The target is a polyketide cyclase from Rhodococcus.

Target sequence: MLESMKLSNDIEIVAPADAVWDVIGRRFDKIGDWATAVPSSVALPGSTTADEAPVAGRVCQTGIRMVPNVTEAIVAYDDSTRSLTYEATQKPRFLSVARNHWTVTPVDERRSMVSYDAEVTTRGVLGLLAGWWMLITLRRAGRQVLADLTHYVEHGVPSPRKQAQLERAARRGRHPTIHR

Starting nanobody, numbered sequentially along the chain: QVQLQESGGGLVQPGGSLRLSCAASGFTFKDARMYWVRQAPEKGLEWVSTINPDTGKVYYKDSVKGRFTVSRDNAKNTLYLQMNSLKPEDAAQYYCAKIFSPYDPKYPKGDPFAYRGQGTQVTVSS

Here is the predicted structure of the unmutated complex.
Amino acid sequence: MLESMKLSNDIEIVAPADAVWDVIGRRFDKIGDWATAVPSSVALPGSTTADEAPVAGRVCQTGIRMVPNVTEAIVAYDDSTRSLTYEATQKPRFLSVARNHWTVTPVDERRSMVSYDAEVTTRGVLGLLAGWWMLITLRRAGRQVLADLTHYVEHGVPSPRKQAQLERAARRGRHPTIHR
Amino acid sequence: QVQLQESGGGLVQPGGSLRLSCAASGFTFKDARMYWVRQAPEKGLEWVSTINPDTGKVYYKDSVKGRFTVSRDNAKNTLYLQMNSLKPEDAAQYYCAKIFSPYDPKYPKGDPFAYRGQGTQVTVSS
């Protein structure tokens, strides 16, 4: 049995639409630079991209032991309308569909509305309370991503919580890649 | 299959009021983020407002804030735009719109408001 949930998140950001779109769309694979929920991210390898997207997708580290990474592929991308859709192709097995859509709409020359719409379909029957808690959790996660995005775009640096996360990773910097 | 039909336009004097309606069918209206957009003669589509289907929060273009109010009636599959204190610069063809997910095989690239009705004309005469 499949159960589908749809979530709509939005926020106004004090920045031009192209500046917001640079972060969300053109630098899709750099979500690890600003989102606390994604400690690190890399571009999905491959030469085939949807709709002239800058990358085929991304691999995001989650910091969650049971789901250490998620692979997300861009399935539609439109630079001219500042919109994209991506889908998790490697995800927890209880999820049959995990699809997200971003739209950046200019409010005026200096402000933008960002819409983040998620569709999640699960395998199996969720109880009423379990389904309700899952919906609350997904809404909170969506709002946190938008708050991290807003801070990053408006201030030019990651949120304080994200900065602390990045600094902890740097102190553990036992990997010699920095001088390569 | 998506159908949107706007109504309620007309001719008003500056400072007047109009209420636009948008009848929707062919999709689950209660789940849809809905938009009002407008187009003046020989100009492009201009975003006016958006309503979040989950929270009911409405976002407005600065030039209409405080004068325009969006509401929705999910039981009637209808979106409304109450326009007060109308100005000559508000004169336009008004559309309600729905954005498709780009994952939809019918997604029209280059047109974020491809699902809109035929529009209803608002004219403000001095």

All structures and effects on binding described here come from computation, not experiment.

## Candidate 1

Q: Should the nanobody's Tyr107Phe variant be considered a downgrade from the starting sequence?

A: No, it is predicted to be a lateral move, and is not kept. In CDR3, Tyr107 only grazes target Asp78 and Ser83. Phenylalanine, lacking the hydroxyl, settles against both and Ala76, but binder Pro102 loses contact with target Thr85.

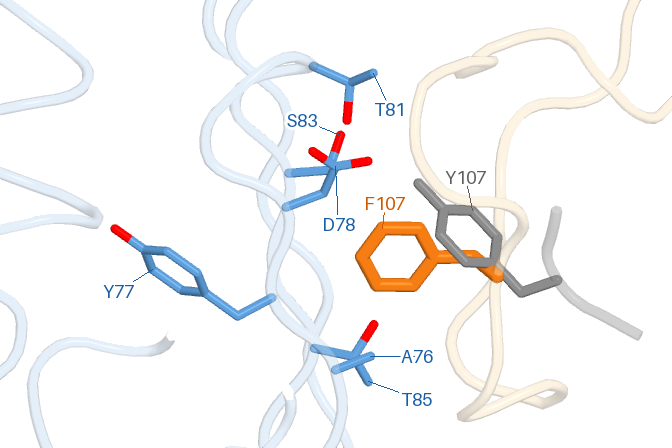
Tyr107Phe, with the old side chain gray, the new one orange, and target residues including Ala76, Asp78 and Ser83 blue. These views use one predicted model apiece and draw its polar contacts as dashes; the text follows the consensus of the predictions, so the two can differ.

## Candidate 2

Q: Would Asp54Gln/Ser101Gly bind more weakly than the parent sequence, or more strongly?

A: More strongly, by prediction, and it becomes the parent sequence. In CDR2, Gln54 gives up aspartate's salt bridge to target Arg139 but hydrogen-bonds to the target backbone at Lys6 as well as Ser8.

Gly101 makes little contact, yet its CDR3 neighbours Phe100 and Pro102 gain backbone hydrogen bonds to target His101 and Arg99, perhaps because glycine frees the loop. Either substitution could be responsible.

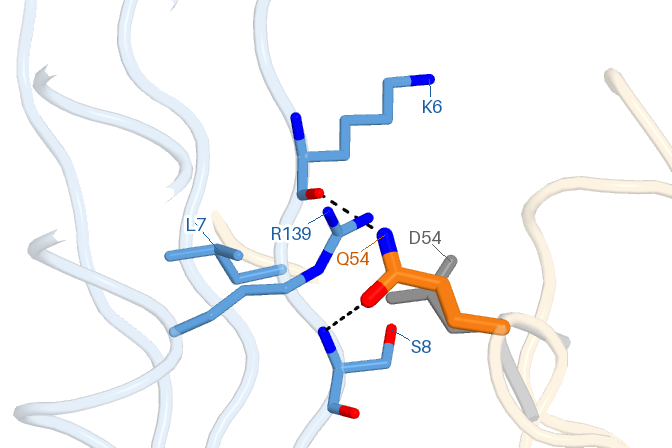
Asp54Gln beside target Lys6, Leu7, Ser8 and Arg139.

## Candidate 3

Q: Is binding lower or higher after Pro105Gly/Tyr107Phe?

A: Higher in the model, and both substitutions carry forward. Position 105 in CDR3 has no stable target contact before or after. Where Tyr107 rests only on target Ser83, Phe107 also reaches Ala76, Tyr77, Asp78, Leu84 and His101. Since Tyr107Phe alone is neutral in the starting sequence, the ring may need a more flexible loop to seat itself.

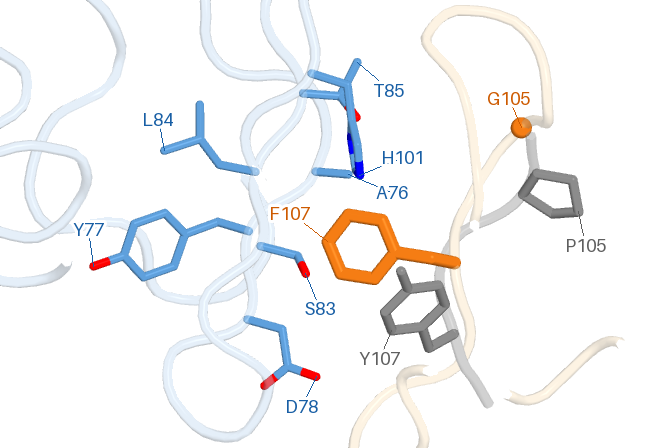
Pro105Gly/Tyr107Phe with target Ala76, Tyr77, Asp78, Ser83, Leu84 and His101.

## Candidate 4

Q: Would the nanobody bind better or worse after Tyr103Ser?

A: Better, as computed, so this becomes the parent sequence. The CDR3 tyrosine lies against target Val97, Arg99 and Glu119. Serine trades that packing for a hydrogen bond to Glu119, and binder Pro102 gains contact with target Asn100. A small polar group seems to suit this charged patch.

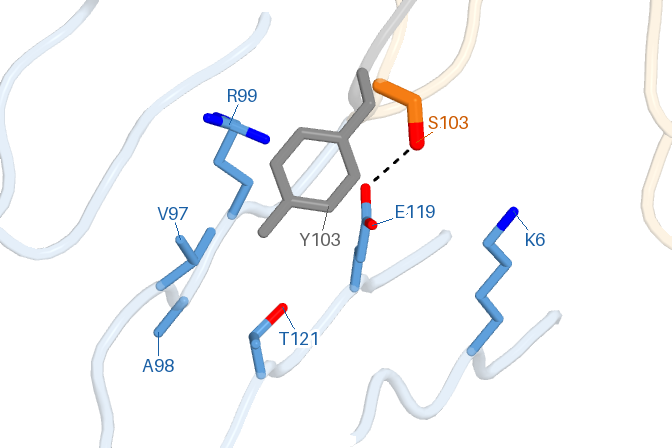
Tyr103Ser near target Val97, Arg99 and Glu119.

## Candidate 5

Q: Could you say whether Asn52Ile is favourable for binding?

A: It is predicted to be very unfavourable, and is dropped. Asn52 in CDR2 hydrogen-bonds to target Asp10 and the backbone of target Ser8. Isoleucine's side chain can make neither bond, which may explain why no reliable binding arrangement emerges.

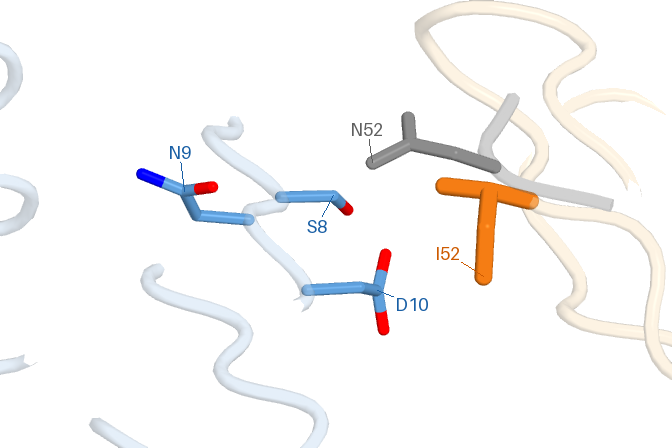
Asn52Ile with target Ser8, Asn9 and Asp10.

## Candidate 6

Q: Should Thr55Gln/Asp111Pro count as a downgrade from the parent sequence?

A: Yes, a predicted downgrade, so the parent stays. Gln55 in CDR2 brushes target Ser8, where threonine has no lasting contact. In CDR3, Asp111 grazes target Thr81, whereas proline rests on target Asp78. The nanobody shifts, and its Tyr59 loses a hydrogen bond to target Asp10. Proline's rigidity may contribute, but neither substitution is tested alone.

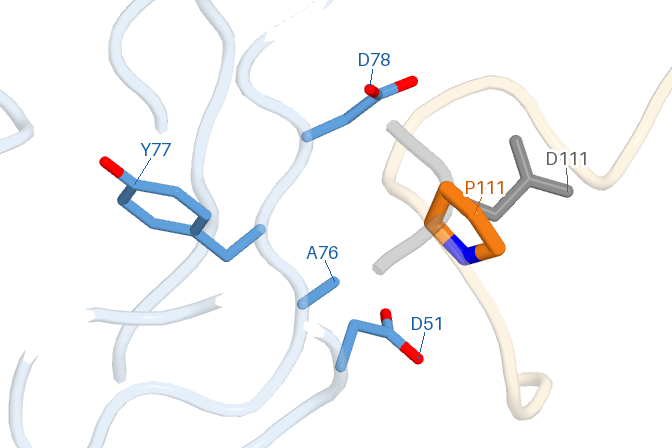
Asp111Pro near target Asp51 and Asp78, with the old binder superimposed on the new pose.

## Candidate 7

Q: Would Arg33Tyr/Tyr59Met bind more weakly or more strongly?

A: Far more weakly, the model suggests, and it is discarded. Arg33 in CDR1 forms salt bridges with target Asp10 and Asp117, while Tyr59 in CDR2 hydrogen-bonds to target Asp10 and the Ile11 backbone. The variant has no convincing placement, plausibly because the acidic patch loses both a positive charge and a hydrogen-bond partner.

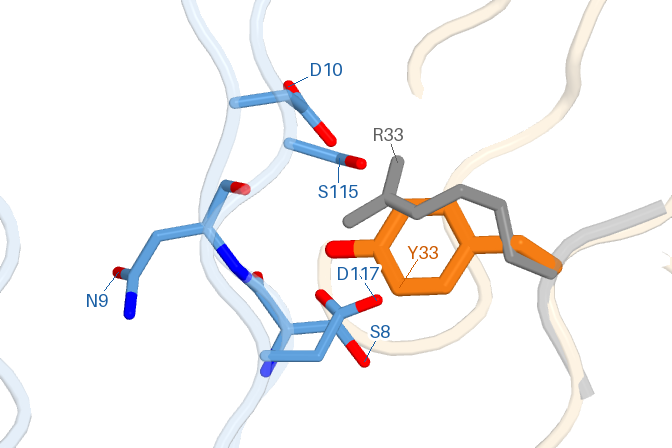
Arg33Tyr near target Asp10 and Asp117, with the variant superimposed on the earlier pose.

## Candidate 8

Q: Is binding lower or higher after Phe100Tyr?

A: Neither; predicted binding is essentially the same, and the parent stays. This CDR3 residue hydrogen-bonds to target His101 through its backbone, which works with either ring.

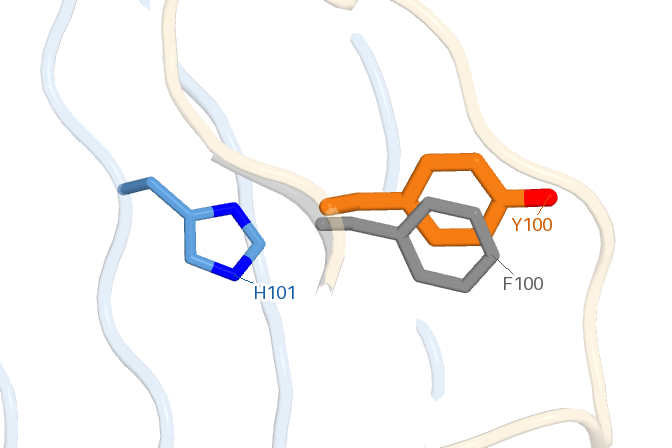
Phe100Tyr beside target His101.

## Candidate 9

Q: Would the nanobody bind better or worse after Tyr59Phe/Phe100Ser?

A: Neither; it is expected to be similar, and is not adopted. Phe59 loses tyrosine's hydrogen bonds but still lies across target Asp10, Ile11, Glu12 and Met113. Ser100 keeps the backbone bond to target His101. The hydroxyl at 59 and the ring at 100 therefore appear dispensable.

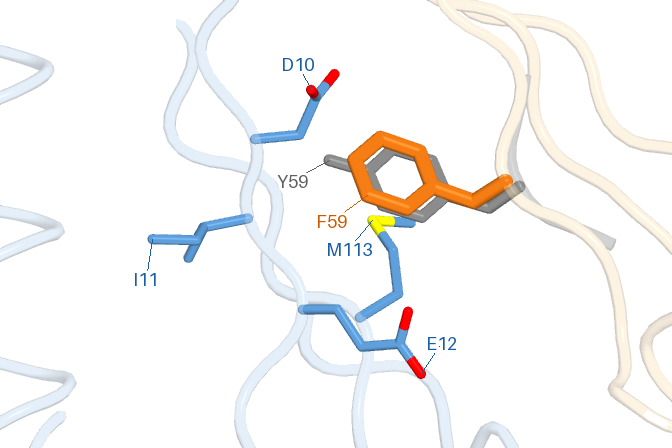
Tyr59Phe with target Asp10, Ile11, Glu12 and Met113.

## Candidate 10

Q: Is Thr50Met/Gly105Tyr a favourable change?

A: It is computed to be neutral, so the parent stands. Met50 in CDR2 keeps threonine's contact with target Met113 and adds Asp10. Unlike glycine, Tyr105 touches target Val75 and hydrogen-bonds to Glu87 and Arg99. However, binder Tyr35 and Trp47 lose interactions with target Thr105, possibly cancelling the gains.

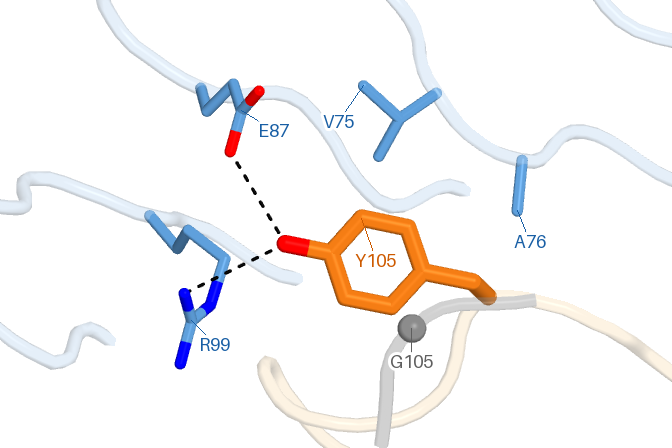
Gly105Tyr with target Val75, Ala76, Glu87 and Arg99.

## Candidate 11

Q: Should Asp31Thr/Gly101Lys be considered a downgrade?

A: Yes, a large one by prediction, and it is rejected. In CDR1, Asp31's salt bridge to target Lys6 becomes a hydrogen bond from threonine. Lys101 then brings a positive charge near that same lysine. Exchanging attraction for repulsion probably hurts, though the two effects cannot be separated.

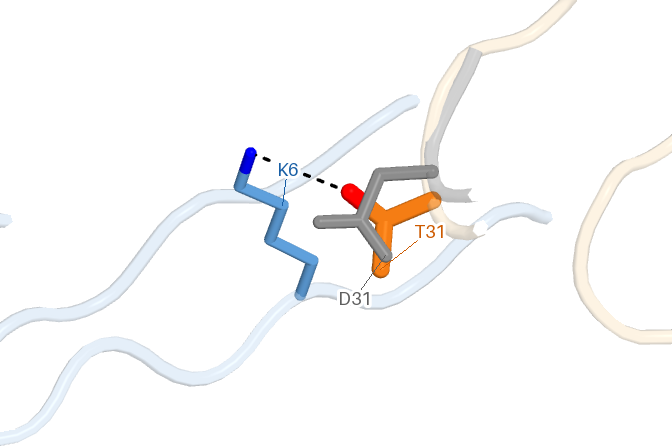
Asp31Thr beside target Lys6.

## Candidate 12

Q: Would Phe107Tyr/Lys109Arg bind more weakly than the parent sequence, or more strongly?

A: More weakly, as modelled, so it is set aside. Tyr107 retains only Ala76 from phenylalanine's broad patch on the target. Nearby in CDR3, Arg109 swaps lysine's hydrogen bond to the target backbone at Asp51 for one at Tyr77, and forms a salt bridge with Asp78. The lost ring packing may outweigh that bridge.

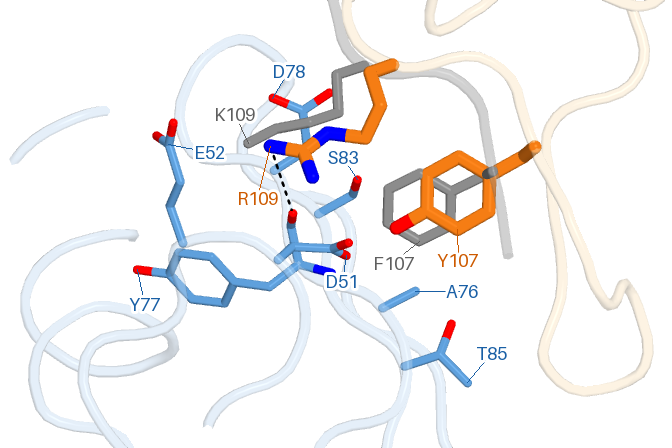
Phe107Tyr/Lys109Arg with target Asp51, Ala76, Tyr77 and Asp78.

## Candidate 13

Q: Is binding lower or higher after Tyr59Ile/Gly105Arg?

A: Lower, according to the prediction, and the parent remains. Ile59 keeps contact with target Met113 but loses the strand from Asp10 to Glu12. Arg105, replacing a glycine with little contact, pairs with target Glu87 but approaches the positive Arg99. The missing ring, the repulsion or both could be responsible.

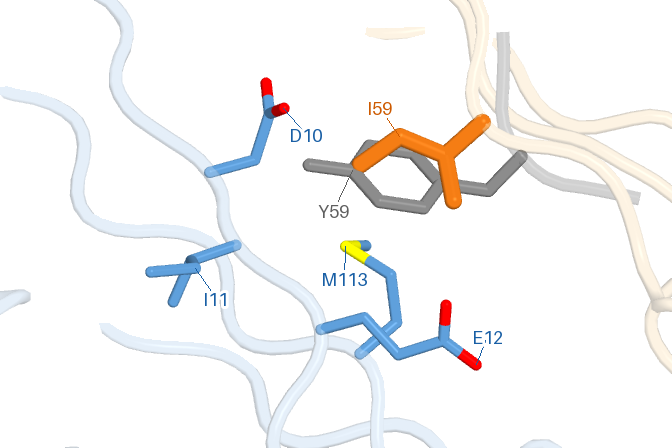
Tyr59Ile with target Asp10, Ile11, Glu12 and Met113.

## Candidate 14

Q: Would the nanobody bind better or worse after Arg33Pro?

A: Much worse in the model, and it is not kept. Proline cannot replace arginine's salt bridges to target Asp10 and Asp117 or its hydrogen bond to the Asn9 backbone, and no dependable complex emerges. Arg33 thus looks central, although proline may also distort CDR1.

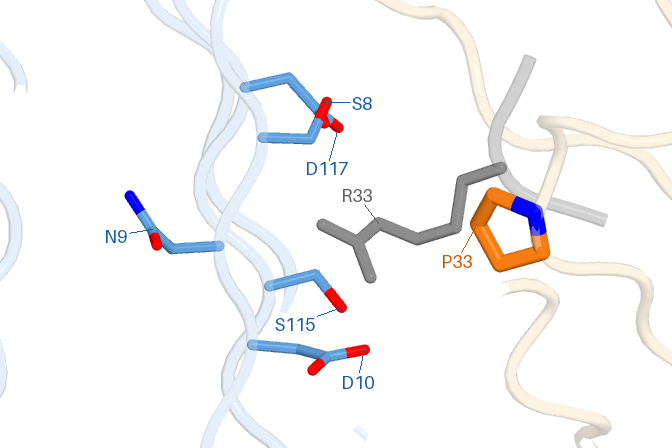
Arg33Pro with target Asn9, Asp10, Ser115 and Asp117.

## Candidate 15

Q: Could you say whether Asn52Tyr/Gln54Val favours binding?

A: It is predicted to be strongly unfavourable, and is dropped. Both CDR2 amides that hydrogen-bond to the target strand around Ser8 disappear, and the nanobody cannot be placed with confidence. As with Asn52Ile, losing a compact polar side chain may be enough, but Val54 could contribute.

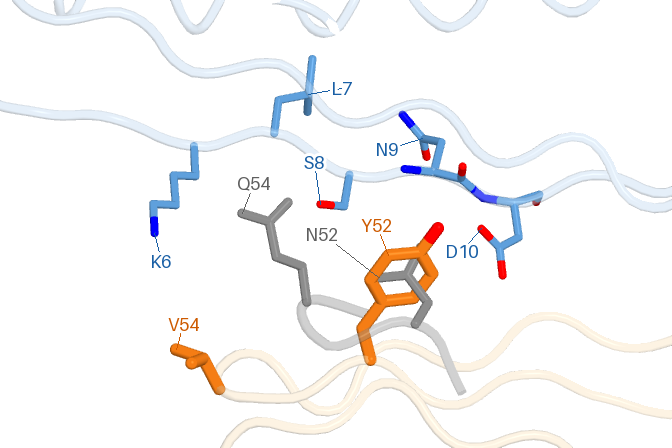
Asn52Tyr/Gln54Val along target Lys6 to Asp10.

## What the predictions favour

The best design is candidate 4, which carries Asp54Gln/Ser101Gly/Tyr103Ser/Pro105Gly/Tyr107Phe and is predicted to bind far better than the start.

Final sequence: QVQLQESGGGLVQPGGSLRLSCAASGFTFKDARMYWVRQAPEKGLEWVSTINPQTGKVYYKDSVKGRFTVSRDNAKNTLYLQMNSLKPEDAAQYYCAKIFGPSDGKFPKGDPFAYRGQGTQVTVSS

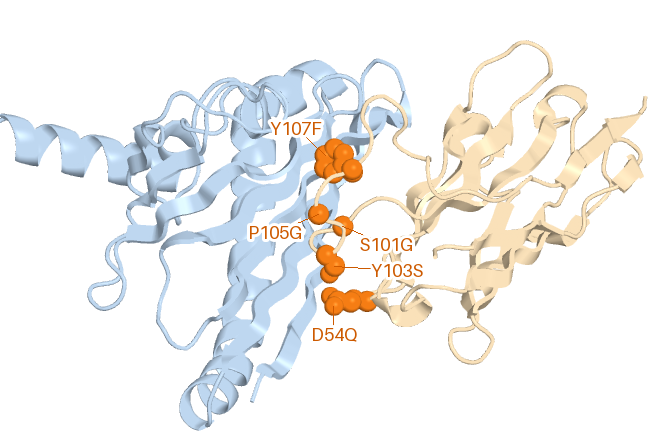
The final complex, with the target pale blue, the binder pale orange and side chains that differ from the start as orange spheres.

The predictions favour a binder that meets the target's strands with matching charges and hydrogen bonds. Binder Arg33 pairs with target Asp10 and Asp117, binder Asp31 pairs with target Lys6, and the amides of binder Asn52 and Gln54 hold the target backbone around Ser8. Binder position 59 appears to need an aromatic ring, with or without a hydroxyl.

In CDR3, they favour a small polar residue at 103 facing target Glu119, and phenylalanine at 107 in a loop with glycines at 101 and 105. Position 100 tolerates different side chains, and 105 appears to accept tyrosine.

Changes to avoid are replacing Arg33 or Asn52 and, on the less certain evidence of paired substitutions, removing the ring at 59, restoring the hydroxyl at 107, or placing positive charge near target Lys6 or Arg99.